Engineer: The target is L-2,4-diaminobutyric acid acetyltransferase from Streptomyces.

Target sequence: MTPLTTGLATTTPLTTPPTIEDGAELWRIARGSGELDLNSPYSYLLWCRDFADTTTVARDDSGRPIGFVTGYLRPDQPDTLFVWQIAVEGSHRGSGVAGTLLDALSAQVAAEHRISRVEATVTPGNLASDRLFRSFARRHGAEVTQEVLFPASAFPTAGHESEVLYRIGPLGSPRR

Starting binder: MSIFDPDYADFAGVDDEGNPRRVSSLTDAQLAILLKPLTGRPVRSRFYVRLKEAAEREAARRARAA

This is the structural model for those sequences.
Amino acid sequence: MTPLTTGLATTTPLTTPPTIEDGAELWRIARGSGELDLNSPYSYLLWCRDFADTTTVARDDSGRPIGFVTGYLRPDQPDTLFVWQIAVEGSHRGSGVAGTLLDALSAQVAAEHRISRVEATVTPGNLASDRLFRSFARRHGAEVTQEVLFPASAFPTAGHESEVLYRIGPLGSPRR
Amino acid sequence: MSIFDPDYADFAGVDDEGNPRRVSSLTDAQLAILLKPLTGRPVRSRFYVRLKEAAEREAARRARAA
């Protein structure tokens, strides 16, 4: 008999900075997602070292990674946090972990940088990401706009969907 | 206070509702898990400096209270 895990109250996982050692686990979580363009293991290791300030890891009660979010401040629009990848291991999907990661990363970045906008690209078939980013916008009183950023024809990979830019803002307090 | 307010600091992520999770609200086990990635490395960003300092202060406070 399956435990009643779907009926349990959600328990918000702890979110922490990454270690370099997390890179292998982040790769494994991304590989298991099925929805992400999987990067090399090397890229996750390098990301955990060099972009730790814009990366956040969700951990279970033993400290093991169960999800992550990576992003960066856009060089030509540094008030914009671009969310590159967000992934949750299969056993924890549907429990709010992705939303927690997105909020935690946004707050982490906002503590050091003035940000007024979050951006991400979403493929049309990725309904979970659509709901995630719309829920994020709603929770923070922000608008969502969309435009095709990368049409399918831009990708060398057959069958890759267009990437639609979700632009979420304005965020944060007015300038004081 | 919004999580996007630049004066917001010293939190260990967010709760289920997206509200700040203060270091003081962590269990002993969670605090240990938080401190592990912060230990033994130069802390480069002001966010991580503040977080590490807050976590170390809380650990010390709990040790004195024990």

Analyst: All structures and binding effects discussed here are predicted, not measured.

Engineer: What happens with Y to H at binder position 8 and F to I at position 47?

Analyst: The variant is predicted to bind better and becomes the best design so far. In the binder's second helix, F47 lies against target Q108 and A111, whereas I47 reaches P17, D53, Q108 and E112. Loop position 8 loses a faint contact with target A111. The binder shifts, releasing its I3 and gaining hydrogen bonds to the target backbone at T12 and P13. Isoleucine may fit better than a ring, but either swap could be responsible.

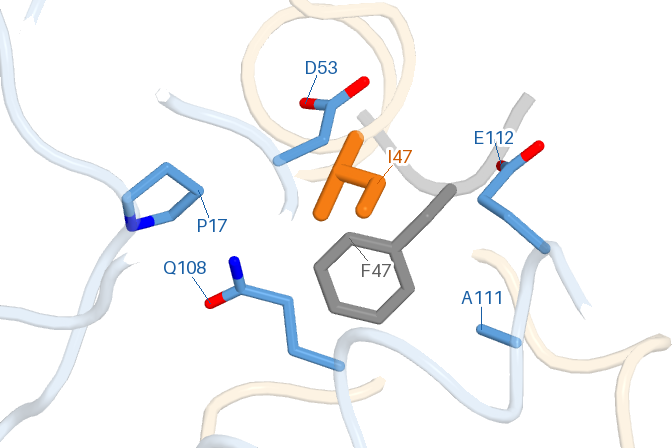
F to I at position 47, with the old side chain gray, the new one orange and target P17, D53, Q108, A111 and E112 blue. Throughout, dashed lines are the polar contacts of just the one model drawn; only those that persist from model to model count as bonds in the text.

Engineer: What about I to A at position 47?

Analyst: Predicted affinity is about the same, so I47 stays. Alanine loses target E112 but keeps P17 and Q108, and its backbone hydrogen bonds to D53, which may offset the smaller side chain.

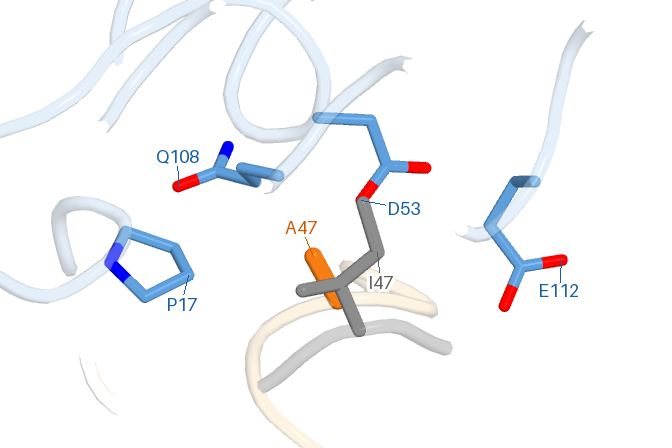
I to A at position 47, beside target P17, D53, Q108 and E112.

Engineer: And F to I at position 4?

Analyst: It makes little difference in silico and is not kept. In the best design so far, this loop phenylalanine has no stable partner. Isoleucine touches target A111, apparently to little benefit.

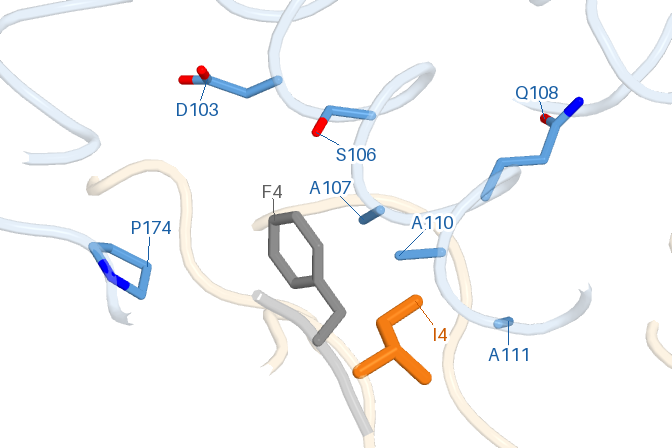
F to I at position 4, with target residues including S106, A107 and A111.

Engineer: How does D to L at position 15 fare?

Analyst: That swap is expected to hurt, so D15 remains. The aspartate, in the first strand, only grazes target T12, and leucine finds no lasting contact. Binder R21 also loses its hydrogen bond to the backbone of target P13, so D15 may help position its neighbours.

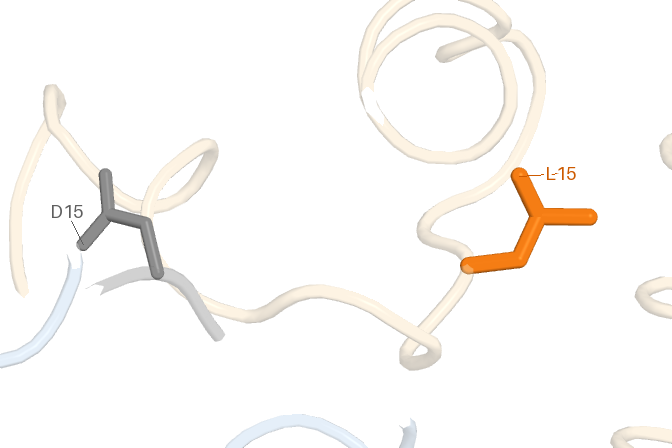
D to L at position 15, with the old binder overlaid on the new pose and no target residue near enough to draw.

Engineer: What about F to L at position 11 with I to L at position 47?

Analyst: Predicted binding is essentially unchanged, and neither is adopted. Loop residue L11 rests on target A107, which F11 only skims, while L47 keeps Q108 but loses P17, D53 and E112. Binder I3 and F4 pick up contacts, so gains and losses may cancel.

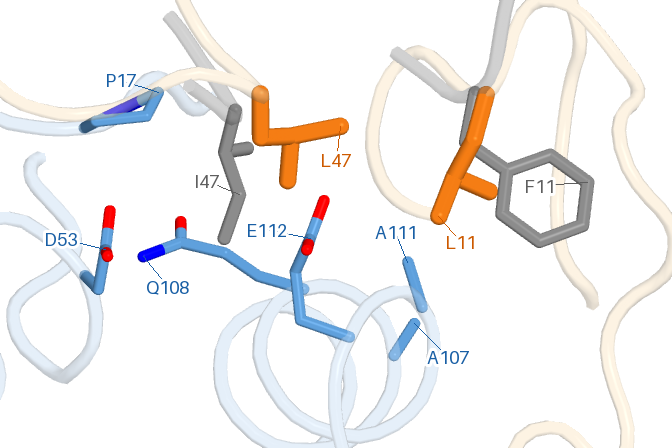
I to L at position 47 and F to L at position 11, with target P17, D53, A107, Q108, A111 and E112.

Engineer: And Q to R at position 30 with Y to F at position 48?

Analyst: The variant scores level in silico and is set aside. In the first helix, arginine does what glutamine does, hydrogen bonding to the backbone of target T12 and touching L14. In the second, F48 keeps target P17 and trades T19 for A52 and D53. The binder moves, regaining its I3 contacts but losing others.

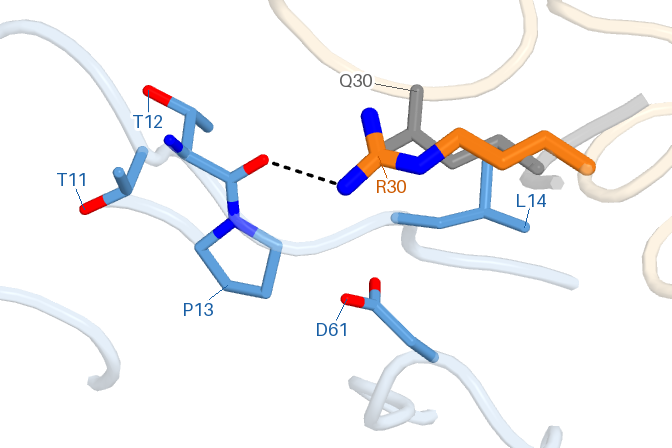
Q to R at position 30, near target T12, P13 and L14.

Engineer: What comes of F to W at position 11 and I to N at position 33?

Analyst: Predicted affinity is lower, so both are dropped. Tryptophan gains contact with target A107 and Q108. In the first helix, I33 spans target L14, D61, S62 and G63, while asparagine keeps G63 and hydrogen bonds to the backbone of D61. Losing nonpolar contact with L14 is a plausible cost, though the tryptophan could also contribute.

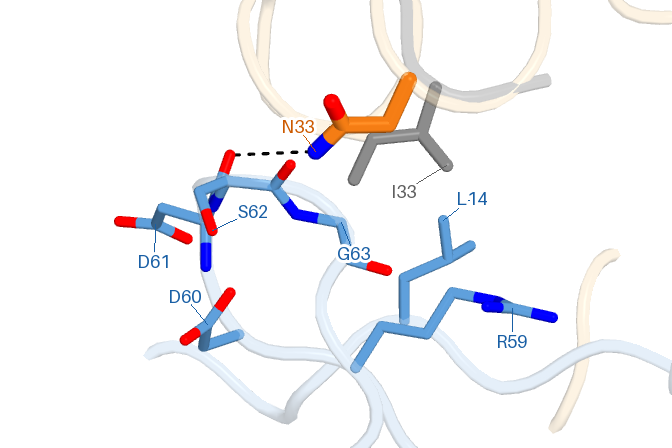
I to N at position 33, with target L14 and R59 through G63.

Engineer: How about F to M at position 11 with R to F at position 46?

Analyst: This variant outperforms the best design so far in silico, and both swaps carry forward. Flexible methionine settles onto target A107, and binder H8 gains contact with A111. In the second helix, position 46 gives up a salt bridge to target E112 for glancing contact with D53 and E112. A closer fit on the two alanines may explain the gain, but neither swap is tested alone.

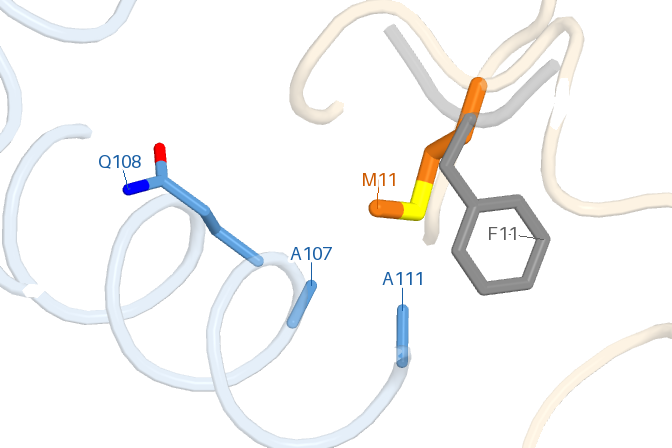
F to M at position 11, beside target A107, Q108 and A111.

Engineer: What about G to A at position 40 and I to F at position 47?

Analyst: It is predicted to bind far worse, and neither is kept. Loop position 40 merely trades a marginal contact with target E21 for one with T19. F47 gains target A111 but loses P17, D53 and E112, and the binder shifts, breaking contacts made by its H8, V14 and R21. The ring may be too bulky, or the loop may need glycine's flexibility.

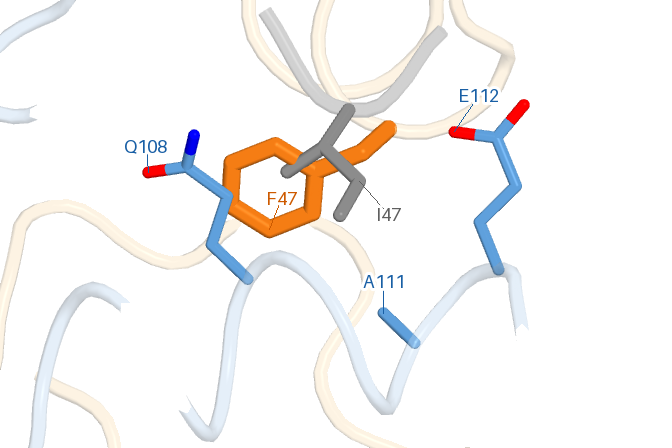
I to F at position 47, with the old binder overlaid on the new pose near target Q108, A111 and E112.

Engineer: And S to H at position 2 with I to V at position 33?

Analyst: The pair underperforms in silico and is discarded. Unlike the unengaged serine, H2 hydrogen bonds to target R114 and touches S116, and its neighbours gain contacts too. However, binder H8 and M11 leave their alanines, and the shorter V33 loses target D61 and S62. Those losses may outweigh the gains.

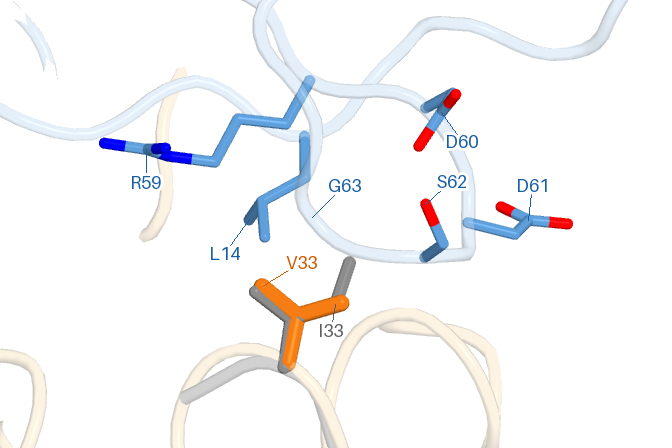
I to V at position 33, with target L14 and R59 through G63.

Engineer: What does R to Y at position 44 do?

Analyst: Predicted affinity is higher, making this the best design so far. The loop arginine lies against target R49, another positive residue. Tyrosine keeps that contact and adds I20, probably easing charge repulsion while covering nonpolar surface. Target E21 also gains a hydrogen bond from binder T39 and a salt bridge from R41.

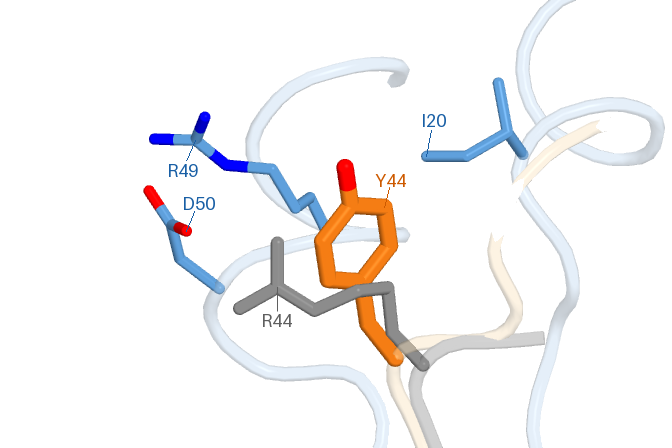
R to Y at position 44, beside target I20, R49 and D50.

Engineer: What about H to Y at position 8 with Y to R at position 44?

Analyst: Together they are expected to hurt greatly, so H8 and Y44 stay. Y8 only brushes target A111, where histidine sits firmly, and R44 holds neither I20 nor R49. The binder shifts and loses further contacts. This fits the earlier preference for Y44, though position 8's share is unclear.

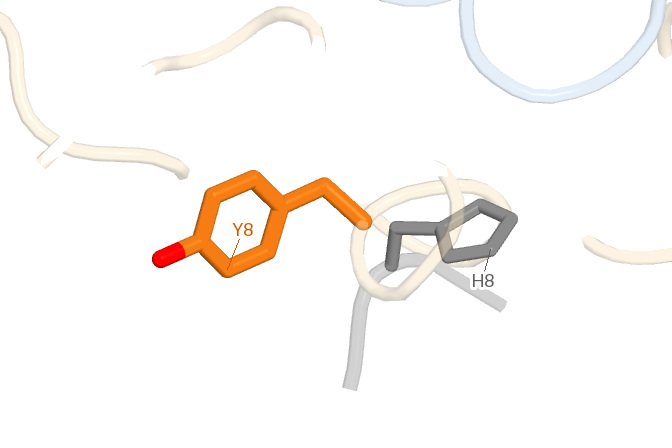
H to Y at position 8, with the old binder overlaid on the new pose and no target residue within drawing range.

Engineer: And S to D at position 2 with G to A at position 18?

Analyst: Predicted binding is far worse, and both are rejected. Beforehand, S2 has no stable partner and G18, in the second strand, just grazes target D103. The variant cannot be placed reliably, so contacts do not explain the drop.

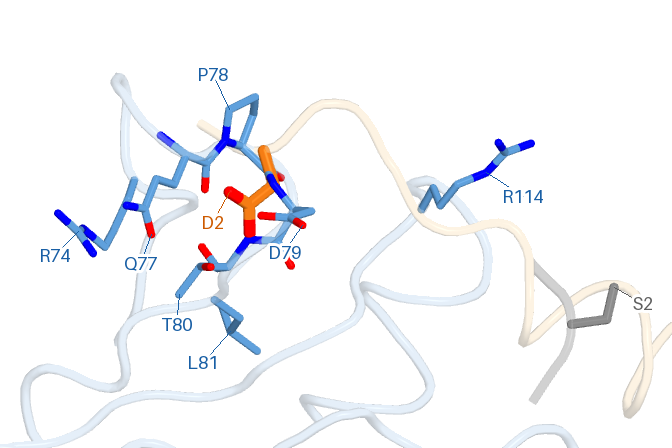
S to D at position 2, overlaid on the earlier design's pose near target residues including R74, D79 and R114.

Engineer: How do R to V at position 21 and I to F at position 47 fare?

Analyst: They underperform by a wide margin in silico and are not retained. In the second strand, valine cannot replace arginine's hydrogen bonds to the backbone of target T12 and P13. F47 again trades target D53 and E112 for A111, and the binder shifts. Both changes could contribute.

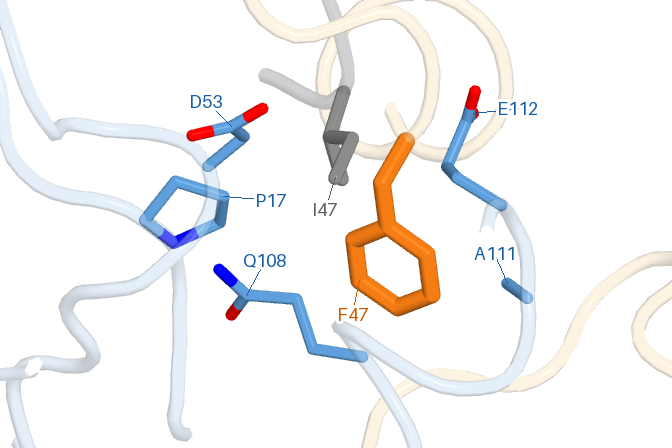
I to F at position 47, among target P17, D53, Q108, A111 and E112.

Engineer: What about Q to I at position 30 with Y to F at position 44?

Analyst: Predicted affinity is much lower, so neither carries forward. Isoleucine lacks the amide that can hydrogen bond to target T12, and phenylalanine removes the hydroxyl from the ring beside I20 and R49. With no trustworthy bound arrangement, the cause remains uncertain.

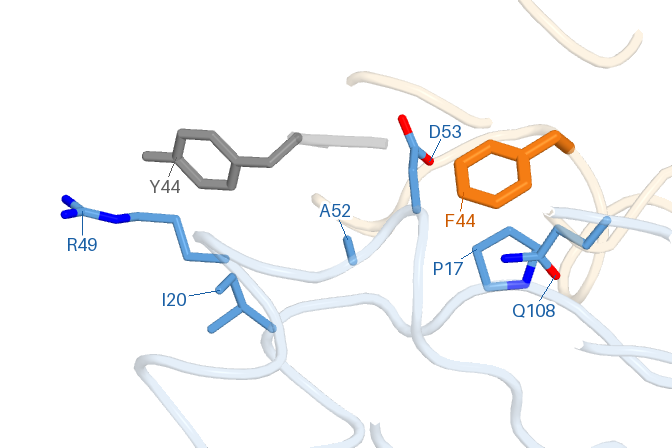
Y to F at position 44, overlaid on the earlier design's pose near target residues including I20, R49 and D53.

Engineer: And Q to L at position 30 with S to A at position 45?

Analyst: The variant is predicted to bind far worse and is dropped. Q30 hydrogen bonds to the backbone of target T12, and loop residue S45 to D53. Neither replacement side chain can do so, a plausible cost, although the variant's placement is too uncertain to confirm it.

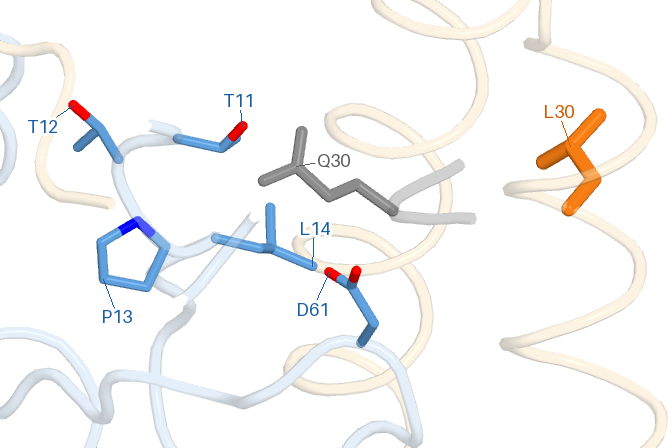
Q to L at position 30, overlaid on the earlier design's pose near target T12, P13 and L14.

Engineer: Which design is best overall?

Analyst: The one carrying H8, M11, Y44, F46 and I47. It is predicted to bind far better than the start, with a confidently modelled interface.

Final binder: MSIFDPDHADMAGVDDEGNPRRVSSLTDAQLAILLKPLTGRPVYSFIYVRLKEAAEREAARRARAA

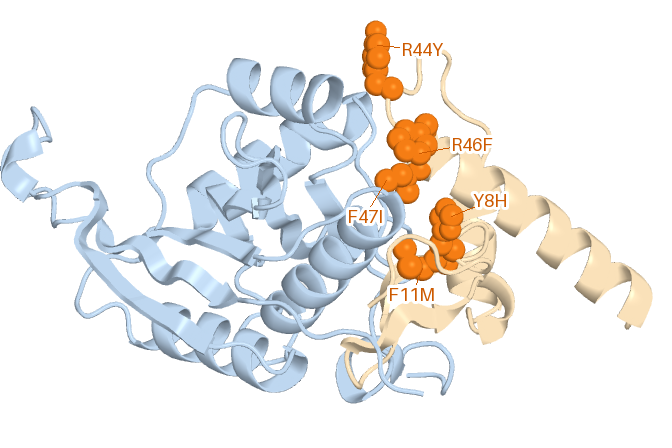
The final complex, with the target pale blue, the binder pale orange and side chains that differ from the start as orange spheres.

Engineer: What does this target want from a binder?

Analyst: The predictions favor tyrosine over arginine at binder position 44, against target I20 and R49, and an aliphatic residue at 47, near P17 and Q108, where alanine does about as well as isoleucine. H8 and M11 cover target A111 and A107, and F46 lies on D53 and E112 in the final model, though each arrives in a paired swap. Isoleucine at 33 spans target L14 and the D61 to G63 loop.

They also favor keeping the polar links: binder D16, R21 and Q30 to the target's T12 and P13 stretch, T39 and R41 to E21, S45 to D53, and R50 to E112. They argue against leucine at 15 and, on paired evidence only, against phenylalanine at 47, smaller or polar residues at 33, nonpolar residues at 21, 30 or 45, and replacing the glycines at 18 and 40. Extra contacts from the binder's first few residues never accompany a predicted gain.